A minibinder against a bacterial leucine-rich repeat domain-containing protein

Target sequence: MSDGAVPNIEQLVEKNVDGGGSLDLENRELGDEGVAQLSGLEKISQITTLILGDNEISDKGVAALCESPYVSQIRVLNLKSNKITAEGARLIAQSKNWSNLDQLVLKFNEIGEEGAKHLAKSVTLTNITTLDLFRNHIGAEGARAIKTSPQFKKLSRVRLD

Starting binder, 93 residues: SVEKETPAEVLDDIKQYLMFIVSAKTAEERKTYEKSLQKYLKENEPVNITEGRPKLYAEKAKDFLKQLKDAKTPAEVKKISDEIKKVIYEMDQ

Co-folded model of the target and the binder:
Amino acid sequence: MSDGAVPNIEQLVEKNVDGGGSLDLENRELGDEGVAQLSGLEKISQITTLILGDNEISDKGVAALCESPYVSQIRVLNLKSNKITAEGARLIAQSKNWSNLDQLVLKFNEIGEEGAKHLAKSVTLTNITTLDLFRNHIGAEGARAIKTSPQFKKLSRVRLD
Amino acid sequence: SVEKETPAEVLDDIKQYLMFIVSAKTAEERKTYEKSLQKYLKENEPVNITEGRPKLYAEKAKDFLKQLKDAKTPAEVKKISDEIKKVIYEMDQ
């Protein structure tokens, strides 16, 4: 066991969970490996708000979250300011983990037009009320796909760019 | 299109642009983010930046943008960037 080592993921979670089930790990240099370790922790099954902004997460880290057995209860997922592309958006759109999600924040990523179209076609994101895609280069066609999606029955707060 | 946003969302957007500005690798990259922040503030002031903390930090951001425009040396830019970092920390409180 390393002395004086950078915090392991379990200790980081323990230190940063609040009493309301919110885990804020913004700007912790997690990367895909850190998110994969986080995704494997049973402890996060108690988390309803997960903030992972500014962690250099790519589509690979998103895949780990989407495959995790411990995150289906999350209602707020904030992945702002990472390196997520159309493929990451597709993984989110297809995962059953997010069927109870209320808010999805993806602003300042690289989702693109195709990623917006993937999200618009999702049959599992039907409960979201908030979708933040600000500064993702989704274009007019991407924005139209989101605005006209029959899948977003509860969507009331949308940020597009 | 500028839609109604919560004060928390506005503060987070302003903070993010400031973080891009201080972390820019080149002057050209920094100036691109400066222009993006200026555009953001102009578009949001009539709808989402009318009072409270959003207005306070929007005014600080505008002041930083003016200082950066007037800066003539890398040392001046660094001093301004250090002050921006202090404001980013304050916004997280």

The site lies across loops and a strand of the target. It has an aromatic patch, Phe108 and Phe134, accompanied by the basic residues Lys80, Lys107, Arg135, Arg157 and Arg159. The starting binder meets it mainly with helix 1, helped by the N-terminal loop and helix 2. All structures and outcomes described here are model predictions, and none is an experimental measurement.

Each candidate makes a substitution in the template, meaning the best binder so far.

1. Tyr40Trp alters a helix 2 residue whose ring rests against target Phe134. Predicted binding is greatly diminished, and the substitution is dropped. The model cannot place the variant reliably, so there are no new contacts to read. Tryptophan is still aromatic, but its larger ring system may not fit the space that tyrosine occupies.

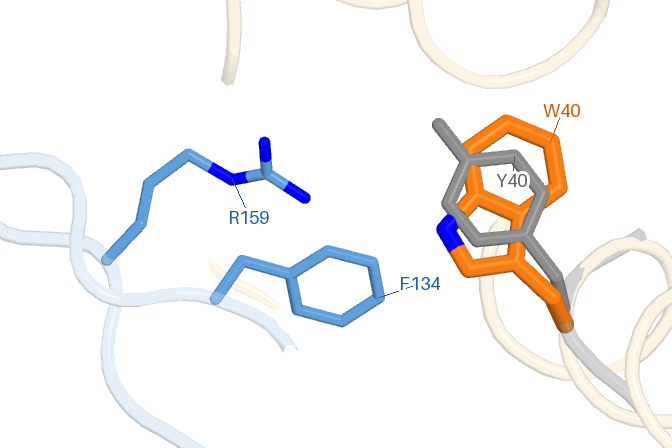
Tyr40Trp laid onto the template's pose, with the old side chain in gray, the new one in orange, and target Phe134 and Arg159 in blue. These views use one predicted model apiece and draw its polar contacts as dashes; only those that persist from model to model count as bonds in the text.

2. Ser36Glu replaces a helix 2 serine that only grazes target Arg135. The modelled grip on the target tightens, and this candidate becomes the template. Glu36 forms a salt bridge with that arginine, probably because it supplies both the reach and the negative charge that serine lacks. Elsewhere, binder Asp13 gains packing against target Phe108, while binder Gln16 loses a hydrogen bond to target Lys80.

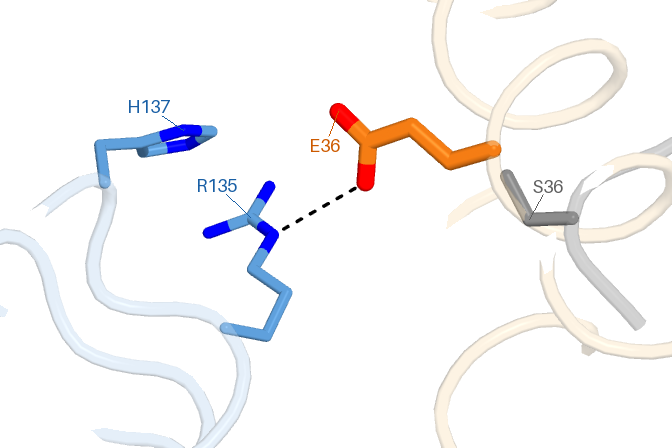
Ser36Glu with target Arg135 and His137.

3. Tyr40Gln exchanges the helix 2 ring that lies against target Phe134 for a neutral amide. Given this substitution, the model expects much weaker binding, and the template keeps Tyr40. No dependable pose emerges. Glutamine can form hydrogen bonds, but it presumably cannot replace the broad, flat surface that tyrosine offers to a phenylalanine.

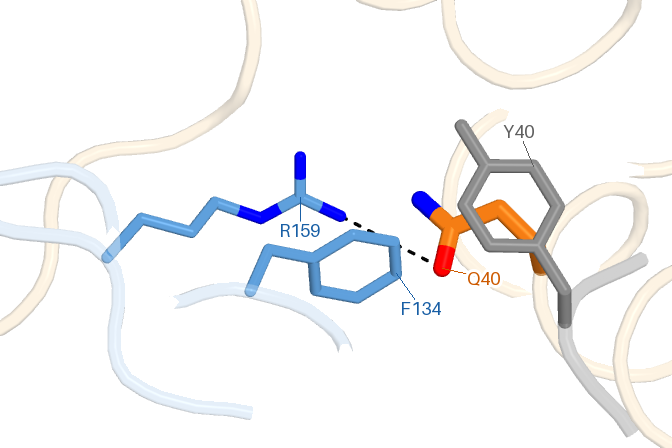
Tyr40Gln with target Phe134 and Arg159.

4. Tyr40Arg puts a long, positively charged side chain at the same contact with target Phe134. Against the template, the variant loses heavily on predicted affinity and is set aside. Its placement is uncertain. A positive charge may be unwelcome near target Arg159, but the simplest reading of all three replacements is that this position depends on the size and shape of the tyrosine ring.

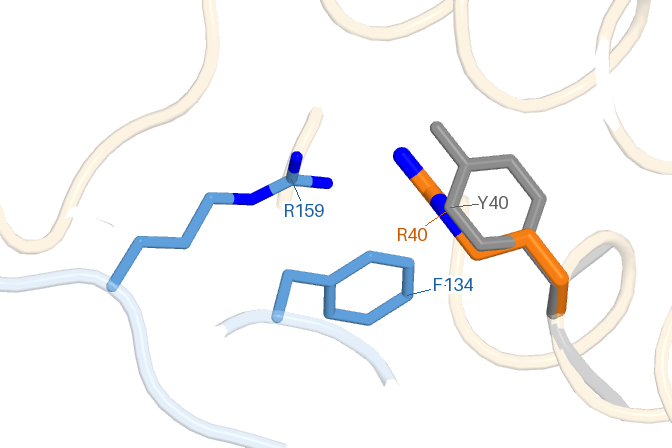
Tyr40Arg laid onto the template's pose, with target Phe134 and Arg159.

5. Lys15Tyr changes a helix 1 lysine that pairs with target Glu26 while sitting near the like charge of target Lys80. Computed binding is sharply reduced, so Lys15 stays. The model finds no convincing arrangement for the complex. Losing the salt bridge, or accommodating a bulky ring, probably costs more than any relief of repulsion returns.

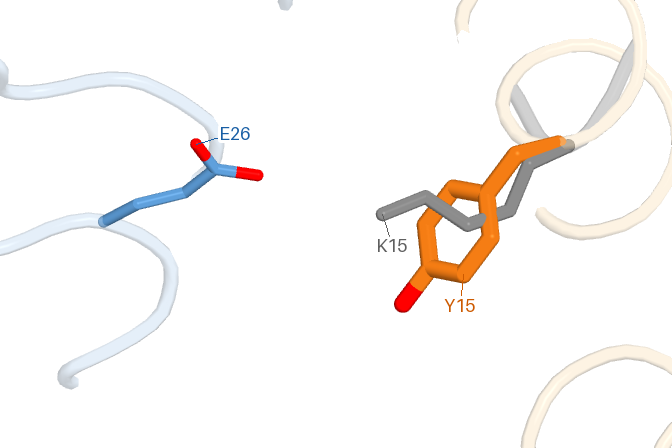
Lys15Tyr laid onto the template's pose, with target Glu26.

6. Asp13Glu lengthens a helix 1 residue that forms salt bridges with target Lys107 and Arg159 and nestles against target Phe108 and Phe134. The predicted grip loosens greatly, and the template is unchanged. The variant has no trustworthy pose. Since the charge is conserved, the likely problem is geometry: one extra methylene may push the carboxylate out of a closely fitted position.

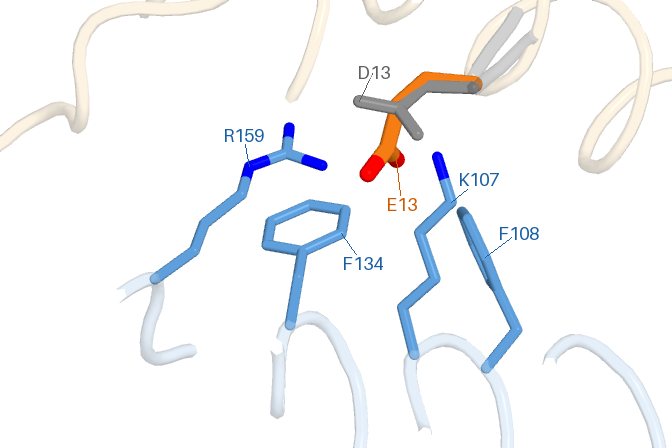
Asp13Glu laid onto the template's pose, with target Lys107, Phe108, Phe134 and Arg159.

7. Ser23Arg replaces a helix 1 serine that has no consistent contact with the target. The model expects improved binding, and Arg23 joins Glu36 in the template. The arginine forms a salt bridge with target Asp54. Its length seems to extend the interface to an acidic loop residue beyond the reach of serine, without giving up an existing contact.

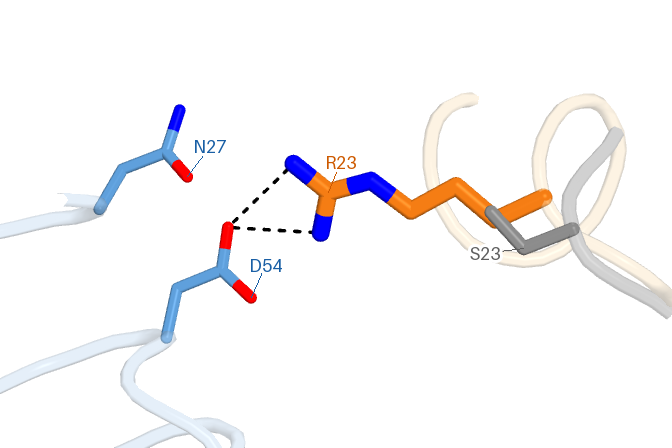
Ser23Arg with target Asn27 and Asp54.

8. Glu36Asp shortens the helix 2 side chain that pairs with target Arg135. The variant loses to the template on predicted affinity, and Glu36 is retained. Asp36 still makes the salt bridge, so the contacts alone do not explain the difference. The longer glutamate may meet the arginine at a better angle or with less strain.

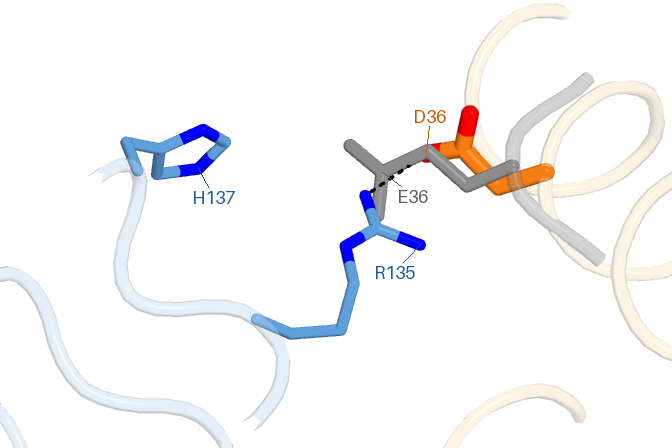
Glu36Asp with target Arg135 and His137.

9. Asp13Phe swaps in an aromatic ring for the helix 1 carboxylate that links target Lys107 and Arg159 beside the two target phenylalanines. Modelled binding is greatly diminished, and the candidate is discarded. No bound arrangement is predicted with confidence. Although a ring might seem suited to the aromatic patch, it cannot form either salt bridge and, like glutamate, may be too large here.

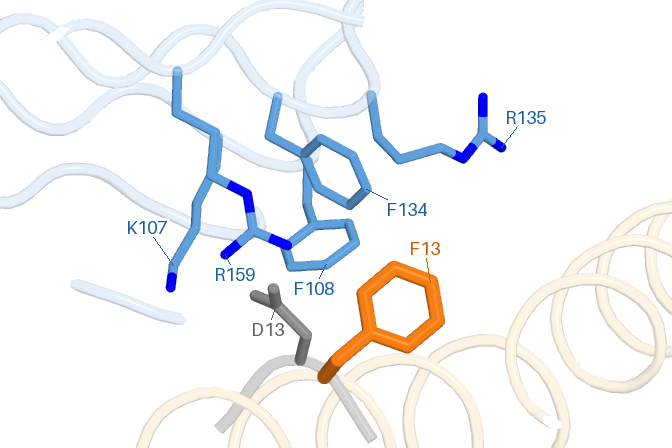
Asp13Phe with target Lys107, Phe108, Phe134, Arg135 and Arg159.

10. Tyr17Lys replaces a helix 1 tyrosine that lies against both target Phe108 and Phe134. The computed grip becomes far looser, so Tyr17 remains. The model does not settle on a reliable pose. Lysine probably covers the two rings poorly, and it brings a positive charge to a surface already rich in them.

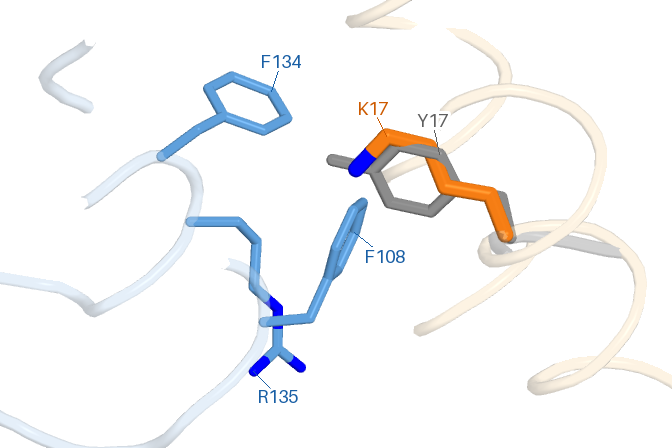
Tyr17Lys laid onto the template's pose, with target Phe108, Phe134 and Arg135.

11. Tyr17Ile puts a branched aliphatic side chain at the same contact with target Phe108 and Phe134. The model expects diminished binding, though the loss is smaller than with lysine, and the template stands. Ile17 still touches target Phe108 but no longer reaches Phe134. Hydrophobic character appears to preserve part of the interaction, while spanning both rings seems to take the breadth of tyrosine.

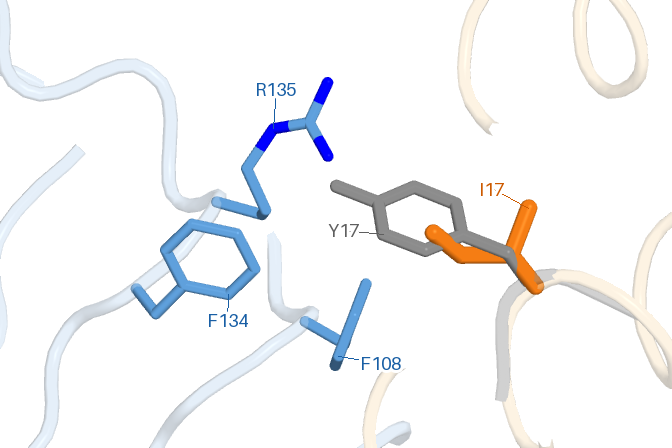
Tyr17Ile with target Phe108, Phe134 and Arg135.

12. Asn44Gly removes a helix 2 side chain that makes no lasting contact with the target. The variant roughly ties with the template on predicted affinity and is not carried forward. Gly44 does not engage the target either, which probably explains the tolerance. Elsewhere, target Arg157 trades its salt bridge with binder Glu5 for one with binder Glu3. Binder Glu9 gains a bridge to target Arg159 but also approaches the like charge of target Asp132. These rearrangements have no evident net effect.

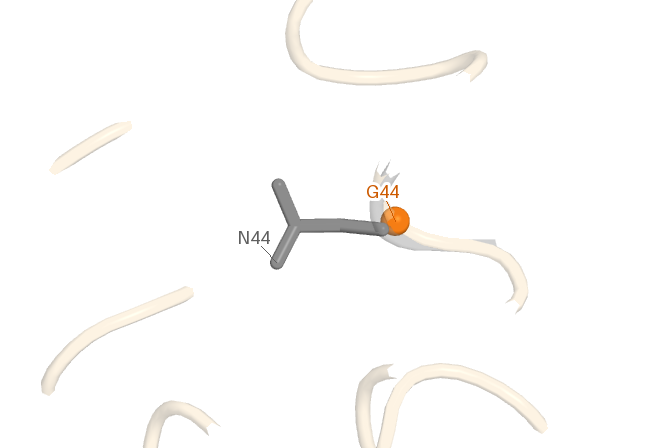
Asn44Gly, with no target residue close enough to be drawn.

13. Asp12Trp changes a helix 1 aspartate that pairs with target Lys80 and Lys107 and lies near the like charge of target Glu26. Predicted binding falls steeply, and Asp12 is kept. The variant cannot be positioned with any certainty. The likely cause is the loss of a charge partner for both lysines, perhaps compounded by the bulk of the indole.

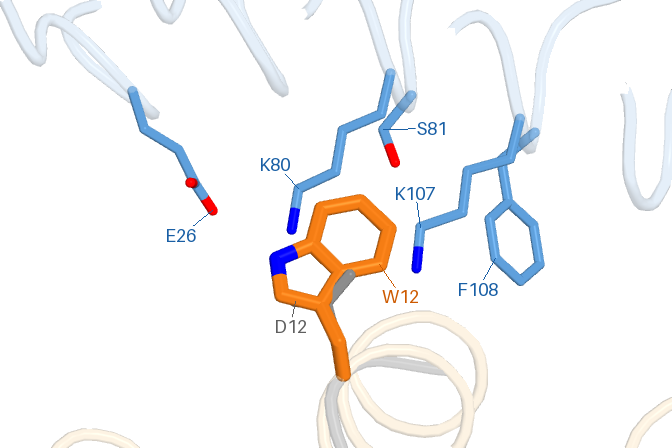
Asp12Trp laid onto the template's pose, with target Glu26, Lys80, Ser81, Lys107 and Phe108.

14. Asp13Glu is now made in the template carrying Arg23, where the aspartate still bridges target Lys107 and Arg159 and touches target Phe108 and Phe134. The modelled grip again loosens greatly, and the substitution is rejected. This time there is a pose to inspect, and it has shifted. Glu13 keeps the aromatic contacts and the bridge to target Arg159 but loses target Lys107. The bridges from binder Glu5 to target Arg157 and from binder Lys15 to target Glu26 also disappear. This suggests that fitting the longer side chain displaces the binder enough to break contacts elsewhere.

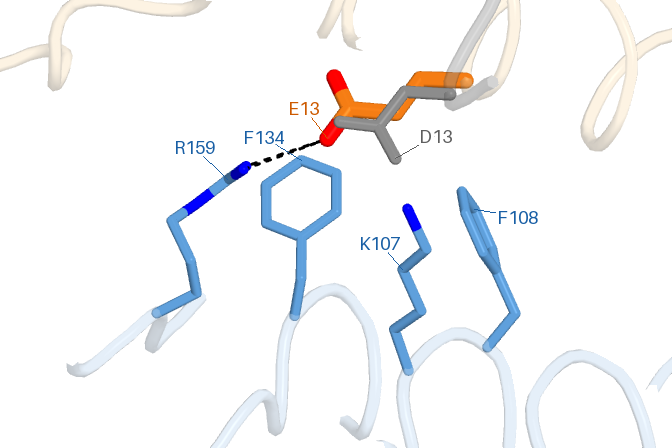
Asp13Glu with target Lys107, Phe108, Phe134 and Arg159.

15. Glu83Lys reverses a charge on helix 4, at a position with no stable target contact. The model expects essentially unaltered binding, and the template keeps Glu83. Lys83 also finds no partner on the target, so its charge probably matters little to the interface. Binder Phe20 gains packing against target Arg135, with no clear benefit.

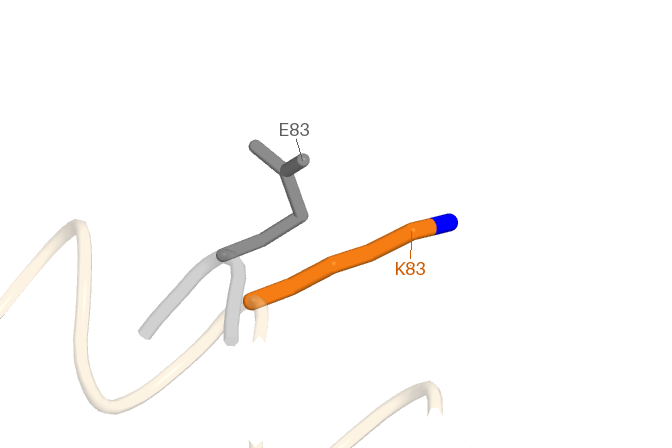
Glu83Lys, with no target residue near enough to be shown.

16. Glu5Leu alters an N-terminal loop residue that forms salt bridges with target Arg157 and Arg159 and also leans against the latter. The variant wins on predicted affinity and becomes the template. Leu5 gives up both bridges but keeps the packing against target Arg159, while binder Glu3 takes over the pairing with target Arg157. Leucine may suit the nonpolar stretch of the arginine side chain, and other binder acids already serve both charges. The effects of the packing and of the new pairing cannot be separated.

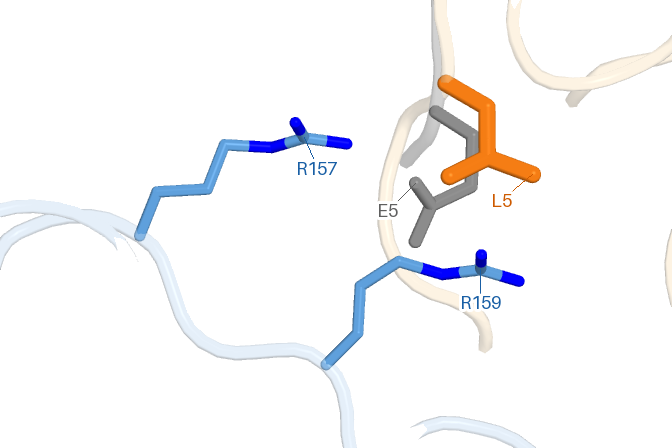
Glu5Leu with target Arg157 and Arg159.

17. Asp12Trp is made in the template carrying Leu5. Here the aspartate rests against target Lys80, forms salt bridges with it and target Lys107, and remains near target Glu26. Computed binding is greatly diminished, leaving the template as it is. Once more the model offers no reliable pose. The same result in two backgrounds supports the view that this pair of lysines favors a small acid over a large, neutral ring.

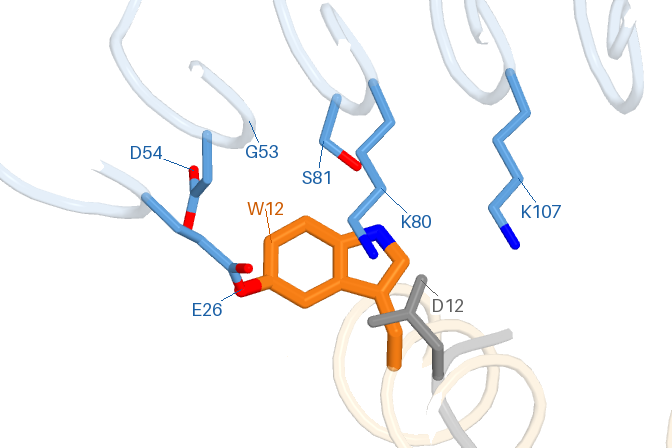
Asp12Trp with target Glu26, Gly53, Asp54, Lys80, Ser81 and Lys107.

The best design overall is Glu5Leu+Ser23Arg+Ser36Glu. It is predicted to bind far better than the starting binder, and its interface is modelled with confidence.

Final binder sequence: SVEKLTPAEVLDDIKQYLMFIVRAKTAEERKTYEKELQKYLKENEPVNITEGRPKLYAEKAKDFLKQLKDAKTPAEVKKISDEIKKVIYEMDQ

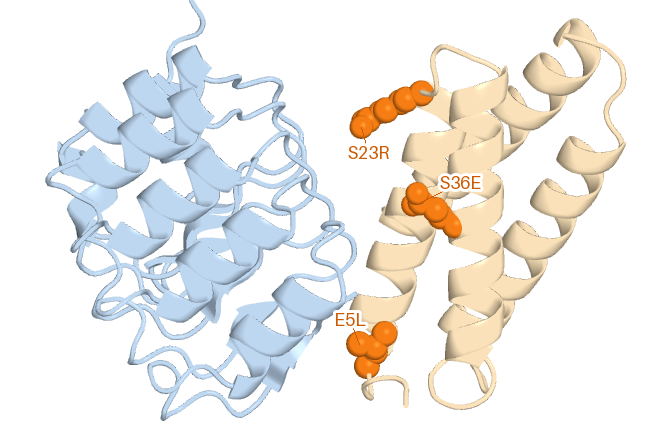
The whole final complex, with the target in pale blue, the binder in pale orange, and the side chains changed by Glu5Leu+Ser23Arg+Ser36Glu as orange spheres.

The predictions favor a binder that covers this target's aromatic patch with rings and meets the nearby charges with side chains of the appropriate length. Binder Tyr17 spans target Phe108 and Phe134, supported by binder Phe20 and Gln16 on the first ring and binder Tyr40 on the second. Tyrosine is preferred to every alternative tried at positions 17 and 40, whereas the roles of positions 16 and 20 rest on modelled contacts alone.

Among the charged positions, the model favors aspartate at binder 12 and 13, facing target Lys80, Lys107 and Arg159, and the longer glutamate at binder 36, facing target Arg135. It favors long basic side chains at binder 15 and 23, opposite target Glu26 and Asp54. In the binder's N-terminal loop, it prefers leucine at position 5 against target Arg159, while binder Glu3, the Lys4 backbone and Glu9 of helix 1 hold target Arg157.

The substitutions tried at binder 44 and 83 make little predicted difference. The changes to avoid, on these predictions, are resizing or removing the interface tyrosines, trading the salt bridges of helix 1 for bulky aromatics, and treating aspartate and glutamate as interchangeable.